Biochemist: The target is an HTH domain-containing protein from a Bacteroidales bacterium.

Its sequence is: MPGLKYINRLSQLDRLIKFQCTGTSKDLASKLGISERQLFYYLSDLRELGADIRFNLFKKTYEYVKDYELHFF

The starting nanobody, numbered sequentially rather than by an antibody scheme, is: QVQLVESGGGLVQAGDSLRLSCAASGRTFGLHAMGWFRQAPGKERERVASIDLGSGSTDYADSVKGRFTISRDNAKRTLYLQMNTLKPEDTAVYYCAAADLNDGIYWGQGTQVTVSS

The two are predicted to dock like this:
């Protein structure tokens, strides 16, 4: 099982993507208090959990391509 | 804790305009984003519009772009949704929502918007 800090960061990331209020990868990493490298690992993990995430160049935000609900068990 | 209270919903005709308000109270200084979501009968809740409280950047669902405008009055701690050129498919319960990076998502009680043809 992932640690609490990891789960909290994934949840924070999900909230920002759901509202499409992330900014660029640099902005998002800064909002989360992590490096861009750590951010890319979290994004990869969300994708492995079934999220379809892209970066929208016009809006300058990450977004879910279709509805996604993050669950932990 | 953050409390969100929506107002301004109602029954209108297609083509009409309506303005929703969301009064935010409590510990609002920790919020990163606010937005409007809607849920029509038998459908999943969808994001309508959102605003990044840091940058001020706004975003809209494709179905409302060009018709709806989200705005915020920081002094009054109020979020607005100006809805122009309303269509029957805009009929839904509209929810104000706010994201605190650490505390999660706060939801209002919802306000009904009904657009008749």
């Amino acid at each position: 099982m992932p640690g609490l800090k990891y789960i909290n960061r994934l949840s924070q990331l999900d909230r920002l993507i759901k509202f499409q209020c992330t900014g660029t990868s640099k902005d998002l990493a800064s909002k989360l208090g992590i490096s861009e490298r750590q951010l890319f690992y979290y994004l990869s993990d969300l994708r492995e959990l079934g999220a379809d995430i892209r970066f929208n160049l016009f809006k300058k935000t990450y977004e879910y391509v279709k509805d996604y609900e993050l669950h932990f068990f | 804790q953050v409390q969100l209270v929506e107002s301004g919903g109602g029954l209108v005709q297609a083509g009409d305009s309506l303005r929703l308000s969301c009064a935010a109270s409590g510990r609002t200084f920790g919020l990163h984003a606010m937005g409007w979501f809607r849920q029509a009968p038998g459908k999943e809740r969808e994001r309508v519009a959102s605003i990044d409280l840091g940058s001020g950047s706004t975003d809209y669902a494709d179905s409302v772009k060009g018709r709806f405008t989200i705005s915020r009055d920081n002094a009054k701690r109020t979020l607005y949704l100006q809805m122009n050129t309303l269509k029957p498919e805009d009929t839904a319960v509209y929810y104000c929502a706010a994201a605190d990076l650490n505390d999660g998502i706060y939801w209002g009680q919802g306000t009904q918007v009904t657009v008749s043809s």

Structural biologist: All the complexes are models, and the binding outcomes are predicted from them rather than measured.

Biochemist: Might the binder's D52S mutant be expected to bind more poorly?

Structural biologist: Yes, poorer binding is expected. Serine removes a negative charge from CDR2, but neither version docks reliably, so contacts offer no explanation. The starting design remains the parent, the one each mutant is built on.

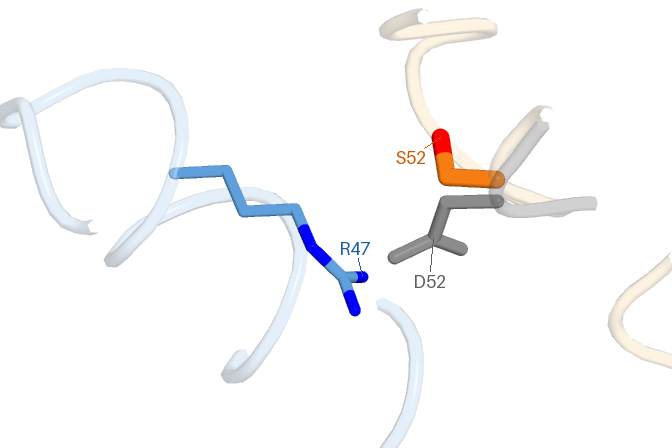
D52S near target Arg47, with the parent overlaid on the mutant's pose, the old side chain gray, the new one orange and the target blue. Only one of the repeated predictions is pictured each time, with dashes for its possible hydrogen bonds; a bond that most other predictions lack is treated as absent in the text.

Biochemist: Would you keep or drop G35Y with D52S?

Structural biologist: Drop it; predicted binding suffers. This adds a bulky ring in CDR1 alongside the serine, and there is still no dependable pose to interpret.

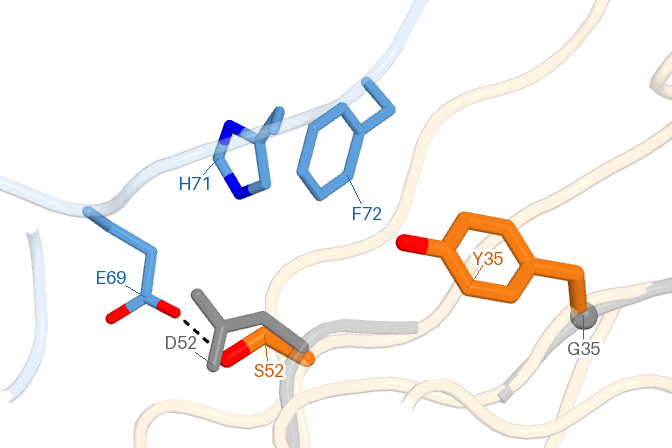
G35Y and D52S with target Glu69, His71 and Phe72, the parent overlaid on the mutant's pose.

Biochemist: What is the predicted effect of S50R with D100G?

Structural biologist: Decline. CDR2 gains a long, positive side chain and CDR3 loses a negative one, but the binder's placement remains too uncertain to say why that hurts.

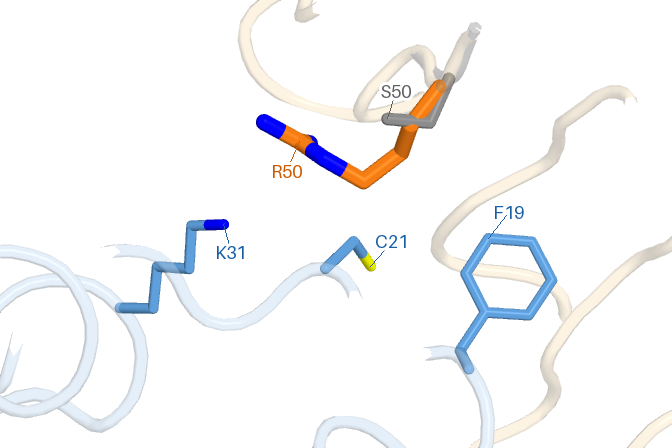
S50R with target Phe19, Cys21 and Lys31, the parent overlaid on the mutant's pose.

Biochemist: Is I105F an upgrade over the parent?

Structural biologist: No, it's a predicted downgrade. An aromatic ring replaces a branched side chain in CDR3, without producing a trustworthy complex. We stay with the starting design.

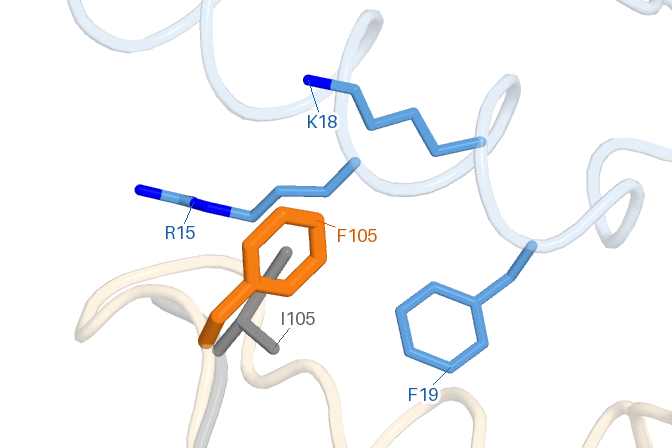
I105F with target Arg15, Lys18 and Phe19.

Biochemist: Is A99M predicted to improve on the parent?

Structural biologist: Yes, greatly, and it becomes the new parent. With alanine, the binder has no settled placement. Now its Met99, in CDR3, lies against Arg15, Leu16 and Phe19 on a target helix. The long, flexible, nonpolar side chain probably covers a hydrophobic patch that alanine is too short to fill.

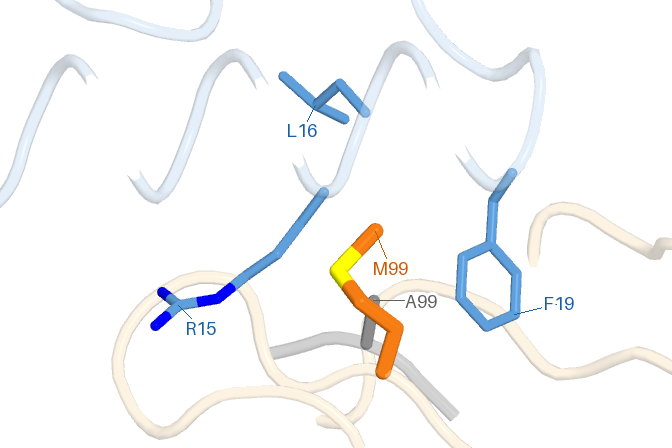
A99M with target Arg15, Leu16 and Phe19.

Biochemist: Should we expect weaker binding from N102I with I105D?

Structural biologist: Yes, far weaker binding is expected. In the parent's CDR3, Asn102 hydrogen-bonds to target Gln12 and makes a backbone hydrogen bond to Arg15, while Ile105 rests against target Arg15, Lys18 and Phe19. The mutant no longer docks convincingly. Losing the amide, putting a charge against an aromatic ring, or both could be responsible.

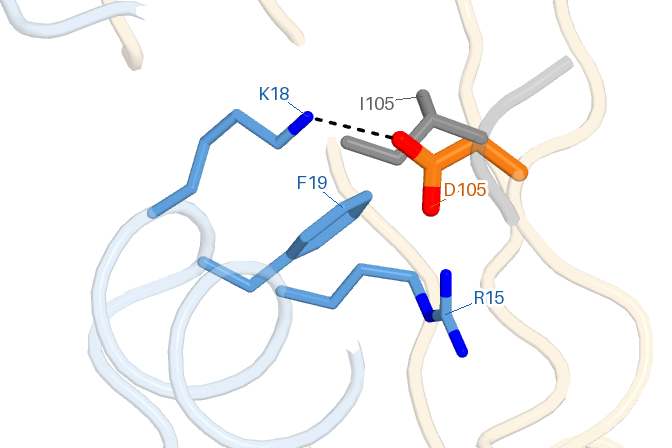
I105D with target Arg15, Lys18 and Phe19.

Biochemist: Keep or drop L101K?

Structural biologist: Drop it; modelled binding suffers badly. Binder Leu101, in CDR3, contacts target Gln12 and Leu16, and its backbone hydrogen-bonds to Arg15. With lysine, the pose becomes uncertain. A positive charge likely fits poorly beside the target's greasy Leu16 and positive Arg15.

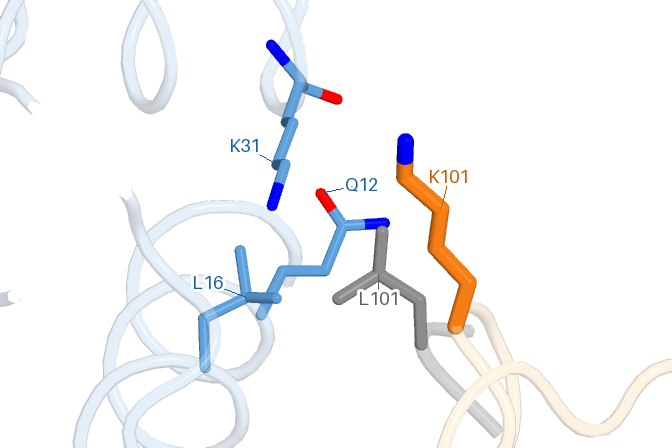
L101K overlaid on the parent's pose, with target Gln12, Leu16 and Lys31.

Biochemist: Give me a verdict on the predicted effect of H32Y with S55D.

Structural biologist: Improvement. In CDR1, His32 touches only target Leu16, whereas Tyr32 also reaches Cys21 and hydrogen-bonds to Lys31. Position 55, in CDR2, has no lasting contact either way. Meanwhile, binder Ser50 loses its hydrogen bond to the target's Phe19 backbone, and binder Asp52 its salt bridge to Lys31. Tyrosine's longer reach may help, but the two mutations aren't separated. Both carry forward.

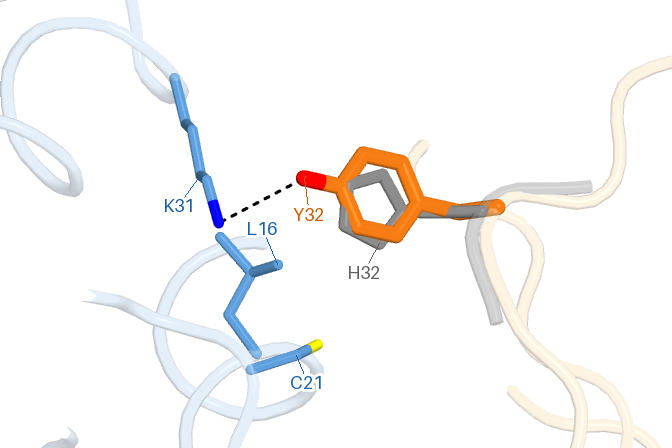
H32Y with target Leu16, Cys21 and Lys31.

Biochemist: Is D59G with D103T an upgrade?

Structural biologist: Yes, a predicted upgrade, and both join the parent. Glycine in CDR2 gives up Asp59's salt bridge to target Lys59, while CDR3's residue 103 only grazes target Arg15 before and after. Binder Ser50 regains its bond to the Phe19 backbone, but binder Arg47 leaves Phe19 and binder Tyr60 loses a backbone hydrogen bond to Lys59. These contacts don't clearly explain the gain, and neither mutation can be credited alone.

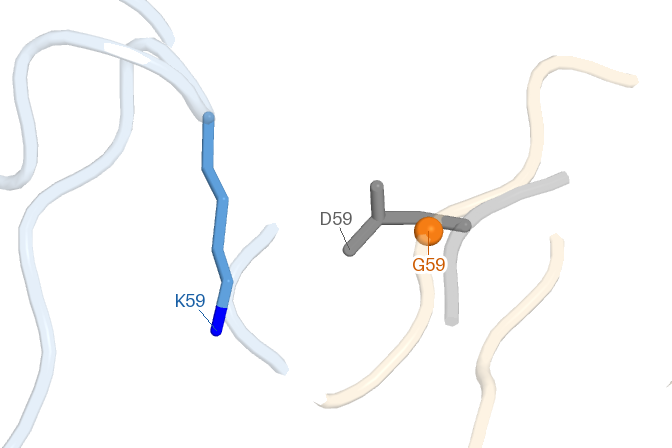
D59G with target Lys59.

Biochemist: Is A33T with L101V predicted to be an improvement?

Structural biologist: No, a large step backward. Residue 33, in CDR1, meets target Phe19 either way. Binder Val101 keeps leucine's contacts with target Gln12 and Arg15 but falls short of Leu16, and binder Ser50 again loses its hydrogen bond. Valine may be too short, or threonine may crowd Phe19.

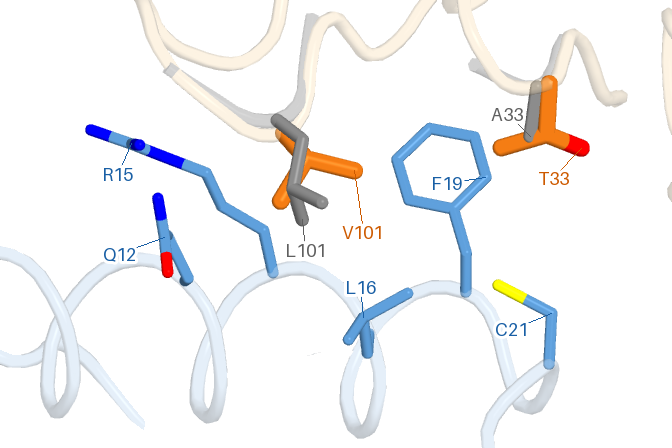
A33T and L101V with target Gln12, Arg15, Leu16, Phe19 and Cys21.

Biochemist: Might G56D bind more poorly?

Structural biologist: No, predicted binding is similar. Neither residue at this CDR2 position consistently touches the target, which probably explains the tolerance. The parent stays as it is.

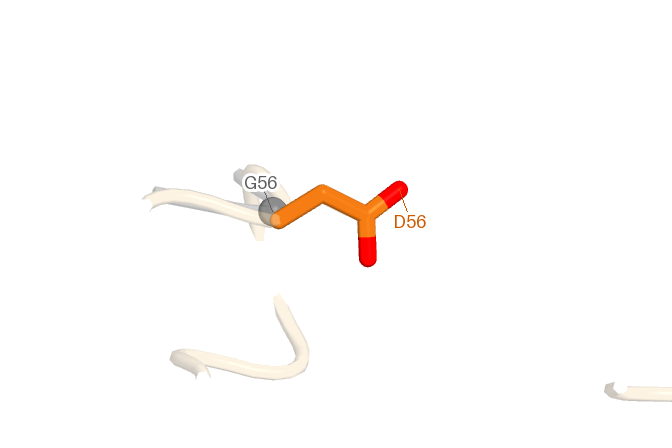
G56D, with no target residue near enough to show.

Biochemist: Would you keep M99I?

Structural biologist: Drop it; computed binding suffers. Isoleucine still meets target Arg15, Leu16 and Phe19, but binder Ala33 loses Phe19. In the framework, Glu44 loses its contact with target Lys66 and its hydrogen bond to the Asp67 backbone, ending up near Asp67's like charge. Binder Arg47 does gain a hydrogen bond to the target's Gln20 backbone. The stiffer, branched side chain seems to shift how the whole binder sits.

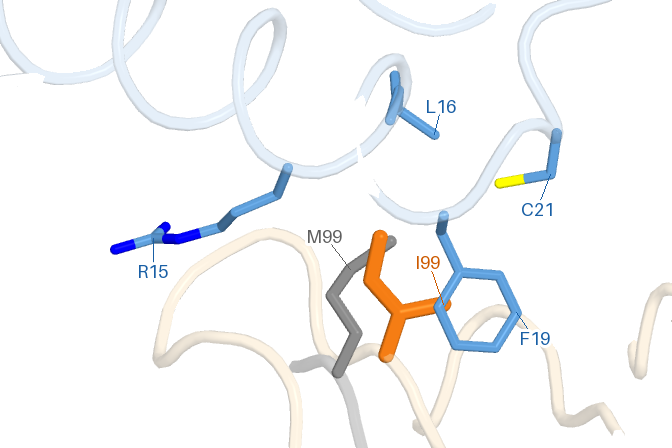
M99I with target Arg15, Leu16, Phe19 and Cys21.

Biochemist: Sum up the prediction for I105Q.

Structural biologist: Decline, and a steep one. Binder Ile105 nestles against target Arg15, Lys18 and Phe19, whereas glutamine merely brushes the last two. Binder Ala33 also loses Phe19. A polar amide is presumably a poor match for that ring and the hydrocarbon stems of arginine and lysine.

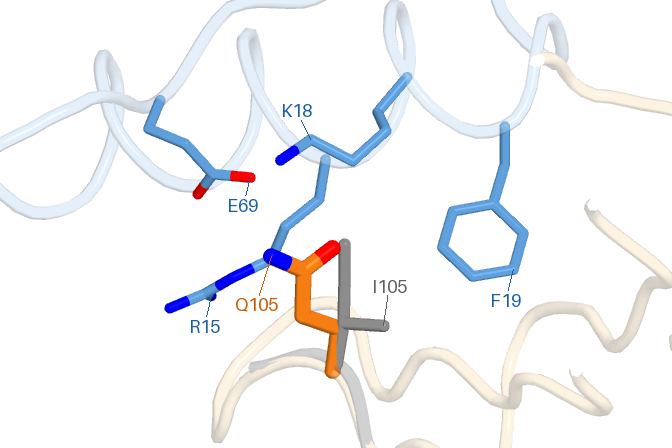
I105Q with target Arg15, Lys18, Phe19 and Glu69.

Biochemist: Is G104R an upgrade on the parent?

Structural biologist: No, it's a major predicted downgrade. Binder Gly104 only skims target Arg15, yet with arginine no reliable pose emerges. Added bulk, repulsion from Arg15 or a need for glycine's flexibility in CDR3 could each explain it.

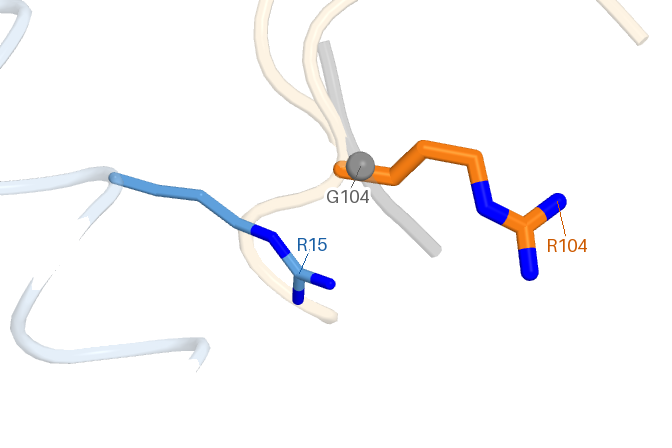
G104R overlaid on the parent's pose, with target Arg15.

Biochemist: Is Y32D predicted to be an improvement?

Structural biologist: No, roughly equal, so tyrosine stays. Aspartate gives up the ring's contacts with target Leu16 and Cys21, while binder Asp52 recovers its salt bridge to target Lys31. That may compensate, and it suggests the ring is dispensable.

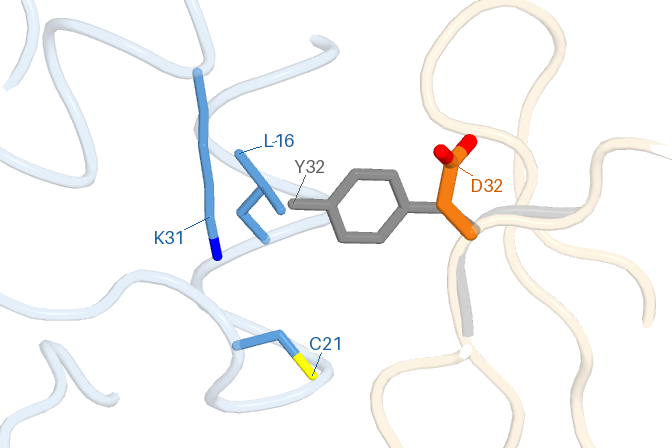
Y32D with target Leu16, Cys21 and Lys31.

Biochemist: Would you expect poorer binding from D52N with G56D?

Structural biologist: No, I'd expect about the same. Neither CDR2 position holds a stable target contact in parent or mutant, so moving a charge between them apparently matters little. Neither mutation is kept.

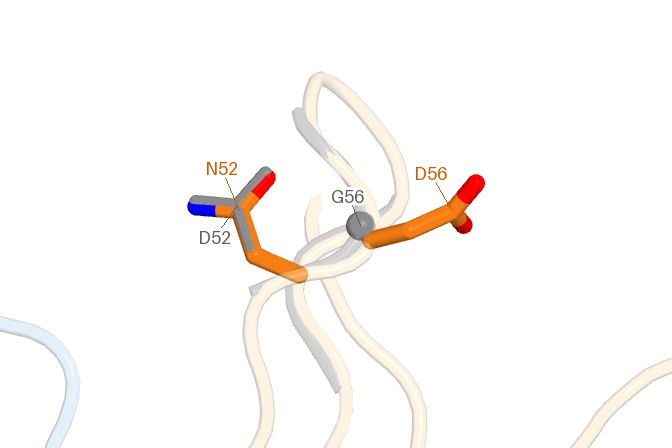
D52N and G56D, with no target residue near enough to show.

Biochemist: Which design comes out best overall?

Structural biologist: The one carrying H32Y, S55D, D59G, A99M and D103T. It is predicted to bind far better than the start, with moderate confidence in its modelled interface.

Its sequence is: QVQLVESGGGLVQAGDSLRLSCAASGRTFGLYAMGWFRQAPGKERERVASIDLGDGSTGYADSVKGRFTISRDNAKRTLYLQMNTLKPEDTAVYYCAAMDLNTGIYWGQGTQVTVSS

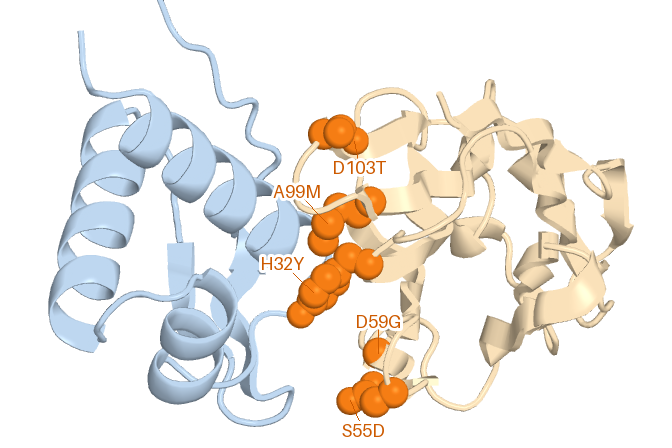
The final complex, with the target pale blue, the binder pale orange and the mutated side chains as orange spheres.

Biochemist: What does this target want from a binder?

Structural biologist: The predictions favor nonpolar cover for the target helix bearing Arg15, Leu16, Lys18 and Phe19. CDR3 provides it through flexible Met99, the clearest single gain, and aliphatic Leu101 and Ile105, while binder Ala33, Phe37 and Ala97 also surround Phe19.

Polar contacts complete the modelled site. Binder Asn102 hydrogen-bonds to target Gln12, and binder Ser50 to the Phe19 backbone. From the framework, Arg47 bonds to target Gln20, Glu44 to the Asp67 backbone, and Arg45 forms salt bridges with Asp67 and Glu69, though no mutant probes these directly.

Binder positions 32 and 56 tolerate aspartate. Within CDR3, the predictions favor keeping Gly104 and avoiding isoleucine's branching at 99, a positive charge at 101 and polar side chains at 105.